The starting design is a 125-residue nanobody modelled against a Rid family hydrolase from Dialister. Its CDR3 lies across several target loops, with CDR1, CDR2 and part of the framework touching alongside. All structures and outcomes here are computed predictions that have not been verified by measurement.

Target sequence: MSEIQFKNGNGRFSEAVIHSGIIYTSGIVGDTPGADASLQTKEILAHFDRILAENHSDRKHILDLTVIIPDIRKNVNVVGDIINAWVNQDALPARFTYQGLLVSPLWNVEISMRAAQKS

Starting nanobody: QVQLVESGGGLVQAGGSLRLACIASGRTSSVDFMAWFRQAPGKEREFVAAIRLSDDSTYYGESVKGRFTISRDNAKNTVYLQMNRLKPEDTAVYFCAALKLLNKGPSFREVEAFWGQGTQVTVSS

Backbone model:
């Protein structure tokens, strides 16, 4: 029976949960509230690089990305372009992008990820 | 818990400059960013600039980058917005904000925001 690992919890939920070799992240926002979607996307992807490295994974093992953009018509192209430049071109993850309100109006993008650990 | 008072707004011709100031008082020790936003009539509030108080890193909205500069004076609890080469599309009410991040880490990161009353900037063509 595979063990469930709970990573970097804040008392309410985990930053990531690992089960059966799969990493499930929480929704991740940026570091600079109010900044445009371009900067916030780069900040999120830096957090994903850290989470992947901490958990025996990399950009080649991403299974899917879920992208939430409060103003999708304004920001989908810039967010998409930054993600497209960041992902491994030989291992493109599944992606689901939609519009939704986030916990604060000062966040312009939130992304969650599932990734496989390296064997 | 944080009070913000803006000043420096007014009427200016295109190509001109203005300097906005925001004086913070109250419980300012837990504030993570000071920022400027603006809102033109009939439009949503737009991010202008921010300064991170821990290291003075600065961030700018794309429409003002290269023309506006955010800075601060720690001794006076004051944040400034220097606005150069002003355009009619910069016309808006400018709001100072103090932003407190309520969570460690980037997951479900709540932000408590304290807003000033706003100062009108009008740029005539």
């Amino acid at each position: 029976m595979s063990e469930i690992q709970f990573k970097n919890g804040n008392g309410r939920f985990s930053e990531a949960v690992i089960h059966s070799g799969i990493i499930y992240t929480s929704g991740i926002v940026g570091d600079t509230p109010g900044a445009d979607a371009s900067l916030q996307t780069k900040e999120i992807l830096a957090h994903f690089d850290r989470i992947l490295a901490e958990n025996h994974s990399d950009r080649k093992h991403i299974l899917d990305l879920t992208v939430i953009i409060p103003d999708i018509r304004k920001n989908v192209n810039v967010v998409g372009d930054i993600i497209n430049a960041w992902v491994n071109q030989d291992a493109l993850p599944a992606r689901f992008t939609y519009q939704g309100l986030l916990v604060s109006p000062l966040w312009n993008v939130e992304i969650s990820m599932r990734a496989a650990q390296k064997s | 818990q944080v009070q913000l008072v803006e000043s420096g707004g007014g009427l200016v011709q295109a190509g001109g400059s203005l300097r906005l100031a925001c004086i913070a008082s109250g419980r300012t020790s837990s504030v993570d960013f000071m920022a400027w936003f603006r809102q033109a009539p009939g439009k949503e509030r737009e991010f202008v600039a921010a300064i991170r108080l821990s290291d003075d890193s600065t961030y700018y909205g794309e429409s003002v980058k290269g023309r506006f500069t955010i800075s601060r004076d720690n001794a006076k609890n004051t944040v400034y917005l220097q606005m150069n080469r002003l355009k009619p599309e910069d016309t808006a009410v400018y709001f100072c904000a103090a932003l407190k991040l309520l969570n460690k880490g980037p997951s479900f990161r709540e932000v408590e925001a304290f807003w000033g009353q706003g100062t009108q900037v009008t740029v005539s063509s």

Numbering is sequential along each chain, not by an antibody scheme. Binder residues Phe33, Leu99, Leu101 and Val111 gather around target Pro33, while binder Pro106 through Arg109 run past target Phe13 and the loop around Val29. Each design is made from, and compared with, the best so far, called the incumbent.

What is the predicted effect of p.Arg109Glu on complex formation?

Complex formation is predicted to be disfavoured, and the starting design stays. In CDR3, Arg109 forms a salt bridge with target Asp31, hydrogen-bonds to the backbone of target Gly30 and rests against target Val29 and Trp107. The glutamate cannot be placed reliably, but an acid would plausibly be repelled by Asp31.

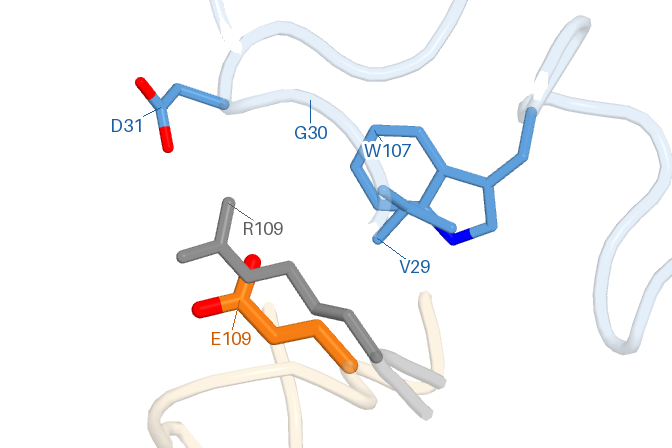
The p.Arg109Glu swap beside target Val29, Gly30, Asp31 and Trp107, with the old side chain gray, the new one orange and target residues blue. These views use one predicted model apiece and draw its polar contacts as dashes; the discussion ignores those that don't recur across predictions.

Is the p.Leu99Phe variant expected to keep, gain or lose binding?

It is expected to gain a great deal, and becomes the incumbent. Leu99 in CDR3 touches only target Pro33, whereas phenylalanine also reaches target Leu106. The broad ring probably fills this hydrophobic space more fully. Nearby, binder Phe33 picks up target Asp31, and binder Leu101 lets go of target Trp107.

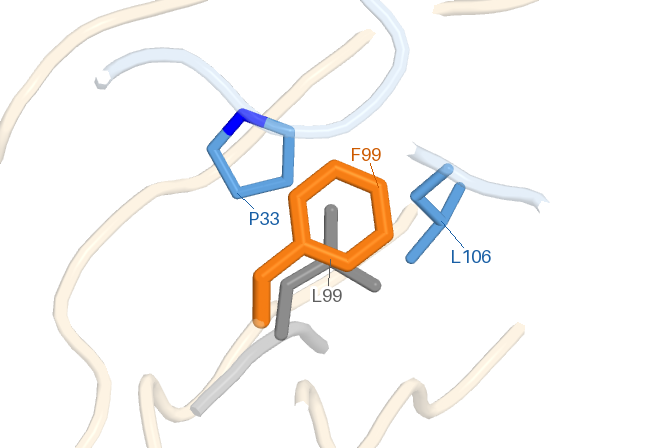
The p.Leu99Phe swap with target Pro33 and Leu106.

What is the verdict on p.Phe108Asn: tighter, looser or the same?

Tighter, by prediction, and the swap is carried forward. Phe108 in CDR3 lies against target Arg12, Phe13 and Val103. Asparagine retains only Phe13 of these, but its backbone now hydrogen-bonds to that of target Gly27. Removing the bulky ring may let the two main chains come together.

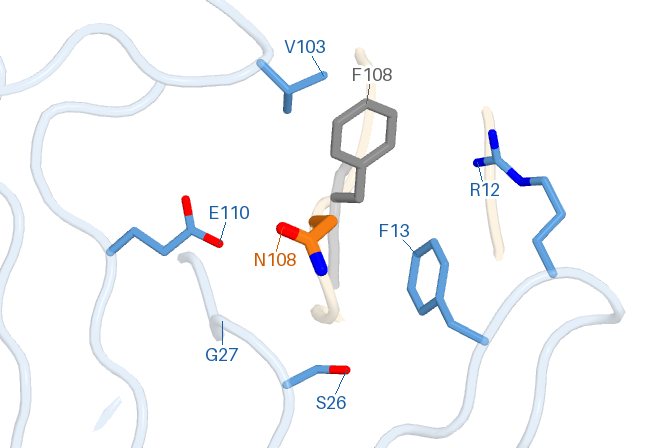
The p.Phe108Asn swap among target Arg12, Phe13, Gly27 and Val103.

True or false: p.Leu101Thr strengthens binding?

False; predicted binding is much weaker, so leucine stays. Leu101 in CDR3 leans on target Pro33, while threonine makes no lasting contact with the target. The bond between binder Asn108 and target Gly27 also goes, although binder Arg109 gains target Val29. Threonine seems too short and polar to cover the proline ring.

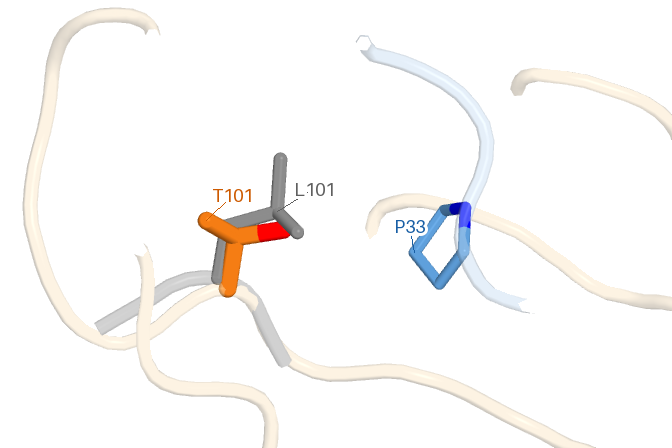
The p.Leu101Thr swap next to target Pro33.

Is p.Asn103Asp + p.Val111Met predicted to be the better binder?

No, it is predicted to be far worse, and neither CDR3 swap is kept. Asn103 only grazes target Asn10, and aspartate gains a salt bridge with target Arg12. Methionine keeps valine's contacts with target Pro33, Leu106 and Trp107 but loses Ser104. Binder Phe33 and Leu101 part from target Thr32 and Pro33, respectively. The longer methionine may displace its neighbours, though the two swaps cannot be judged separately.

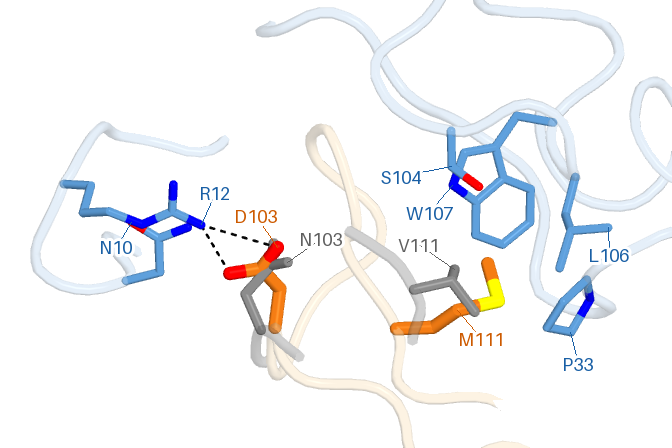
The p.Asn103Asp + p.Val111Met swaps with target Asn10, Arg12, Pro33, Ser104, Leu106 and Trp107.

What happens to binding with p.Val111Trp?

Modelled binding gets much weaker, and the incumbent holds. Tryptophan at this CDR3 position still meets target Pro33 and Trp107 but gives up Ser104 and Leu106. Binder Pro106 gains target Glu15, yet binder Phe33, Leu101 and Asn108 lose their respective links to target Asp31, Pro33 and Gly27. This suggests that the space fits valine and is too small for an indole ring.

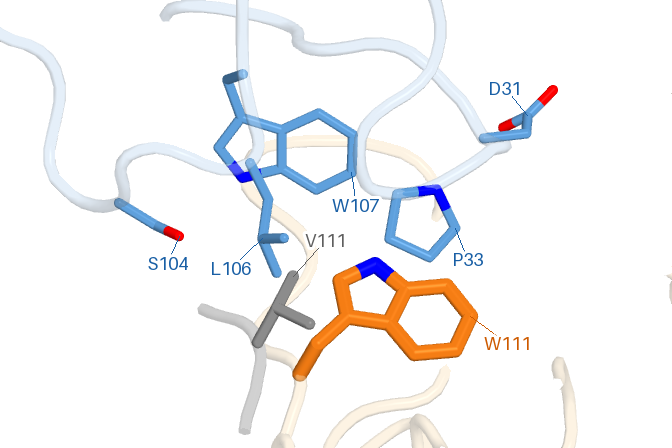
The p.Val111Trp swap amid target Pro33, Ser104, Leu106 and Trp107.

How is p.Phe99Val + p.Pro106Ala predicted to affect complex formation?

It is predicted to be strongly disfavoured, so both CDR3 swaps are dropped. Valine still touches target Pro33 and Leu106. Alanine preserves proline's backbone bond to target Val29 and contact with His47, but loses Ile28. Binder Phe37 gains target Leu106, while binder Phe33, Glu110 and Val111 lose target Asp31, Val103 and Pro33, respectively. Both swaps remove nonpolar surface, and either could be responsible.

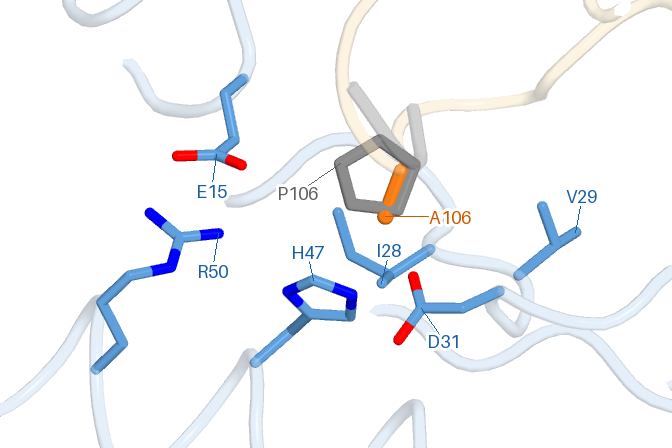
The p.Pro106Ala swap near target Ile28, Val29 and His47.

Would p.Ala113Leu be expected to keep, gain or lose binding?

It is expected to lose heavily, and alanine remains. Ala113, late in CDR3, just brushes target Leu106. The leucine's position is uncertain, so contacts cannot explain the result; there may simply be too little room.

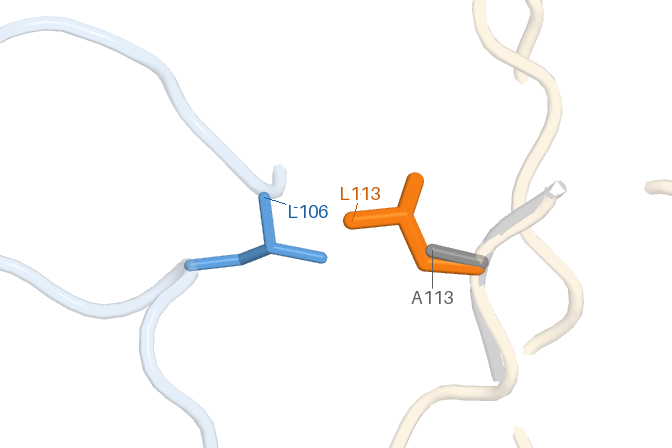
The p.Ala113Leu variant laid onto the earlier design's pose, beside target Leu106.

Tighter, looser or the same with p.Ser107Asp?

Looser, as computed, and the swap is set aside. Serine and aspartate at this CDR3 position both sit against target Phe13, so the contacts give no explanation. One possibility is that a negative charge is unwelcome near target Glu15.

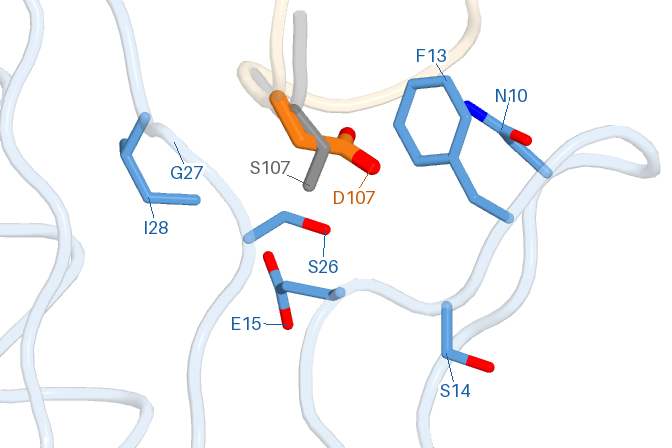
The p.Ser107Asp swap with target residues including Phe13, Glu15 and Gly27.

True or false: p.Asn108Leu + p.Arg109Phe improves binding?

False; binding is predicted to fall sharply, and the incumbent stands. Leucine loses asparagine's hold on target Phe13 and Gly27, and merely skims target Val29 through Asp31 and Trp107. Phenylalanine keeps arginine's backbone bond to target Trp107 but packs against Phe13 instead. Binder Pro106 trades target Ile28 for Glu15, and binder Phe33 and Leu101 lose target Asp31 and Pro33, respectively. Together the hydrophobic swaps appear to unseat this stretch of CDR3.

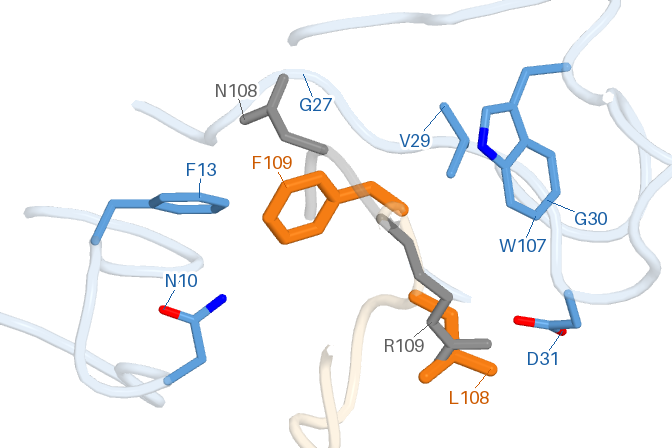
The p.Asn108Leu + p.Arg109Phe swaps among target Phe13, Gly27, Asp31 and Trp107.

Is the p.Asn108Gly + p.Val111Ala variant predicted to bind better?

No, the prediction is far worse, and both CDR3 swaps are discarded. Glycine maintains the backbone bond to target Gly27 but leaves Phe13. Alanine reaches target Pro33 alone, without Ser104, Leu106 or Trp107. Binder Phe47 gains target Thr32 and Leu39, while binder Tyr59 loses target Thr32 and binder Ser107 loses target Phe13. Trimming both side chains probably leaves gaps, though each swap's share is unknown.

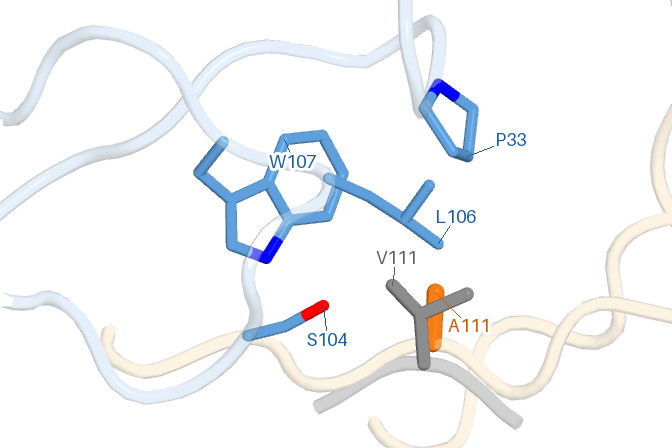
The p.Val111Ala swap facing target Pro33, Ser104, Leu106 and Trp107.

What happens if the design carries p.Ala50Thr + p.Pro106Val?

Predicted binding gets weaker, so neither is adopted. Position 50 in CDR2 hardly reaches target Thr32 with either residue. In CDR3, valine reproduces proline's contacts with target Ile28 and His47 and its backbone bond to Val29. Apart from binder Phe33 losing target Asp31, the contacts offer little to explain the decline.

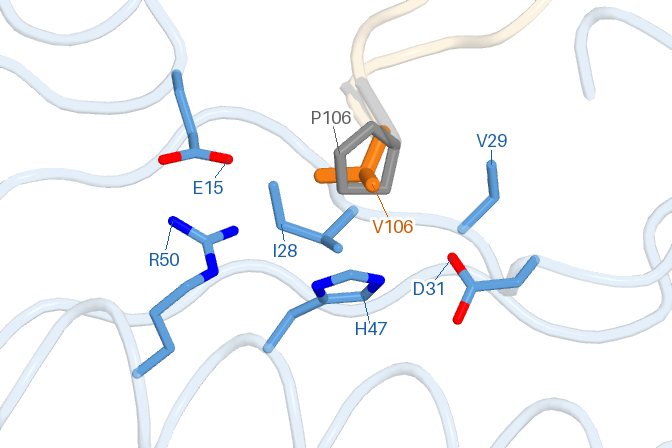
The p.Pro106Val swap beside target Ile28, Val29 and His47.

What does p.Phe33Tyr do to complex formation?

It is predicted to leave it about the same, and the incumbent is retained. Either ring at this CDR1 position lies along target Asp31, Thr32 and Pro33. Tyrosine adds a hydrogen bond to the Asp31 backbone, which may only repay the cost of taking its hydroxyl out of water.

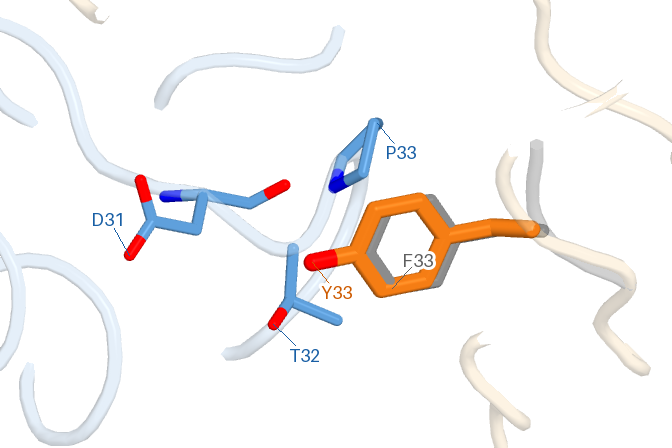
The p.Phe33Tyr swap along target Asp31, Thr32 and Pro33.

Is p.Phe33Leu + p.Ser107Ala expected to keep, gain or lose binding?

It is expected to gain, and the pair enters the incumbent. In CDR1, leucine holds target Thr32 and Pro33 but releases Asp31. Binder Arg52, in CDR2, now rests on Asp31 and hydrogen-bonds to its backbone and to Thr32, perhaps because leucine leaves it room. In CDR3, alanine keeps target Phe13 and adds Glu15. Neither swap is tested alone, so the credit belongs to the pair.

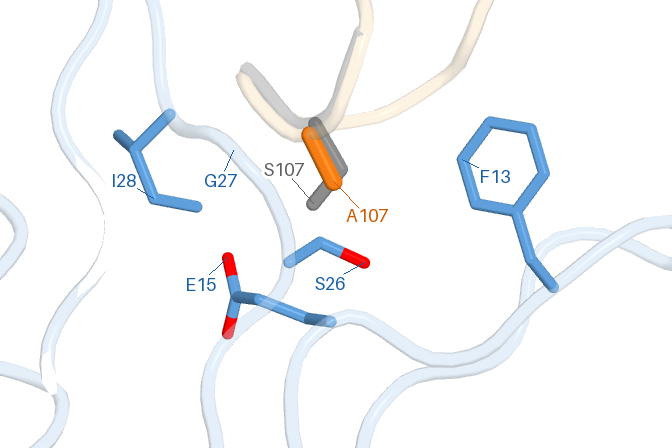
The p.Ser107Ala swap with target Phe13, Glu15, Ser26, Gly27 and Ile28.

What is the verdict on p.Pro106Leu: tighter, looser or the same?

Much looser, by prediction, and proline stays. Pro106 in CDR3 nestles against target Ile28 and the helix residue His47, with its backbone bonded to Val29. Leucine abandons these for target Asn10, Phe13 and Glu15. Binder Ala107 loses target Phe13, while binder Arg109 gains target Val29. Leucine is probably too long for proline's niche.

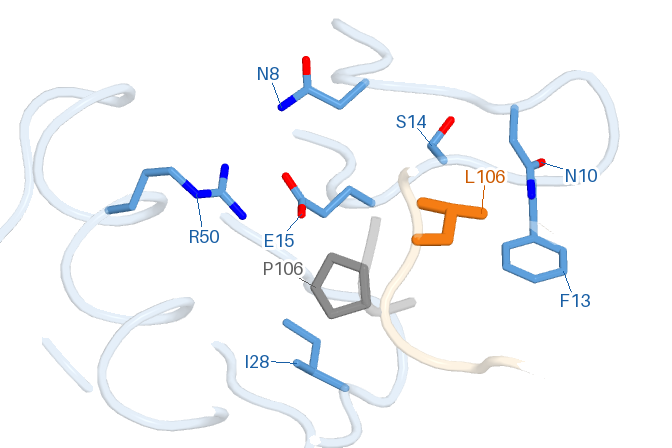
The p.Pro106Leu swap near target Asn10, Phe13, Glu15 and Ile28.

True or false: p.Pro106Met strengthens binding?

False; computed binding is far weaker, and the incumbent is unchanged. Methionine likewise leaves target Ile28, Val29 and His47, settling on Phe13 and Glu15. Binder Arg52 stops packing against target Asp31, and binder Tyr59 against target Thr32. Binder Arg109 gains target Val29, and binder Glu44 no longer sits near the like-charged target Asp71, but neither seems to compensate. Again, a long side chain appears to pull CDR3 off its backbone bond.

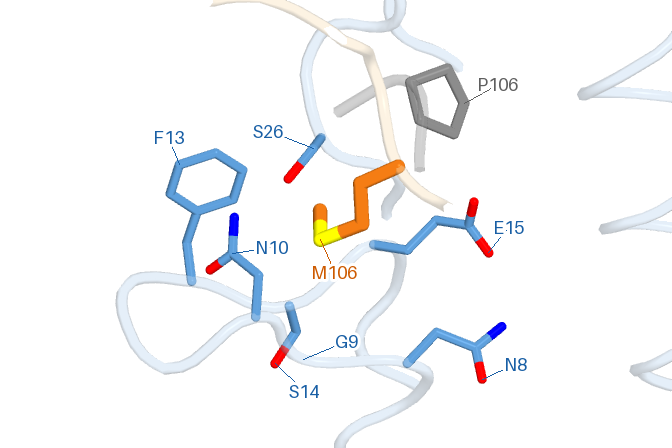
The p.Pro106Met swap with target residues including Asn10, Phe13 and Glu15.

The best design overall carries p.Phe33Leu + p.Leu99Phe + p.Ser107Ala + p.Phe108Asn. It is predicted to bind far better than the start, and its interface is modelled with confidence.

Final nanobody: QVQLVESGGGLVQAGGSLRLACIASGRTSSVDLMAWFRQAPGKEREFVAAIRLSDDSTYYGESVKGRFTISRDNAKNTVYLQMNRLKPEDTAVYFCAAFKLLNKGPANREVEAFWGQGTQVTVSS

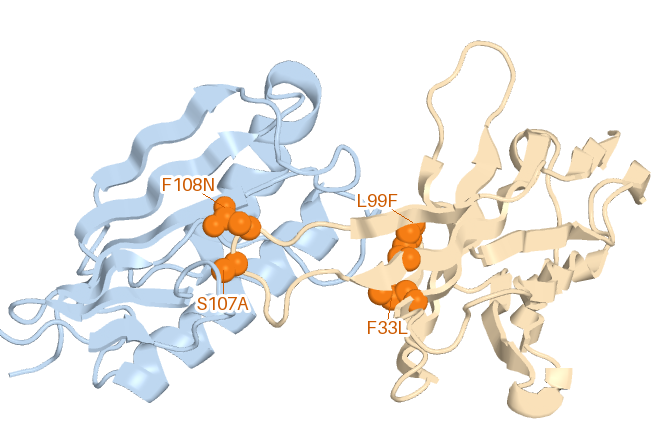
The whole final complex, with the target pale blue, the binder pale orange and side chains that differ from the start as orange spheres.

For this target, the predictions favour a close-fitting hydrophobic cluster around its Pro33: an aromatic ring at binder position 99, leucine at 101 and valine at 111, which also meets target Leu106 and Trp107. Binder position 33 accepts phenylalanine or tyrosine, and leucine does better when paired with alanine at 107. Binder Phe37, Phe47, Arg52 and Tyr59 support the same target loop.

They also favour a CDR3 whose backbone can bond to target Gly27 and Val29, with proline at binder position 106, a small uncharged residue at 107 and asparagine at 108, followed by Arg109 opposite target Asp31. On the binder, they argue against acids at 107 or 109, long side chains at 106, threonine at 101 and added bulk at 111 or 113. Shrinking 111 also looks risky, although it is tested only alongside another swap.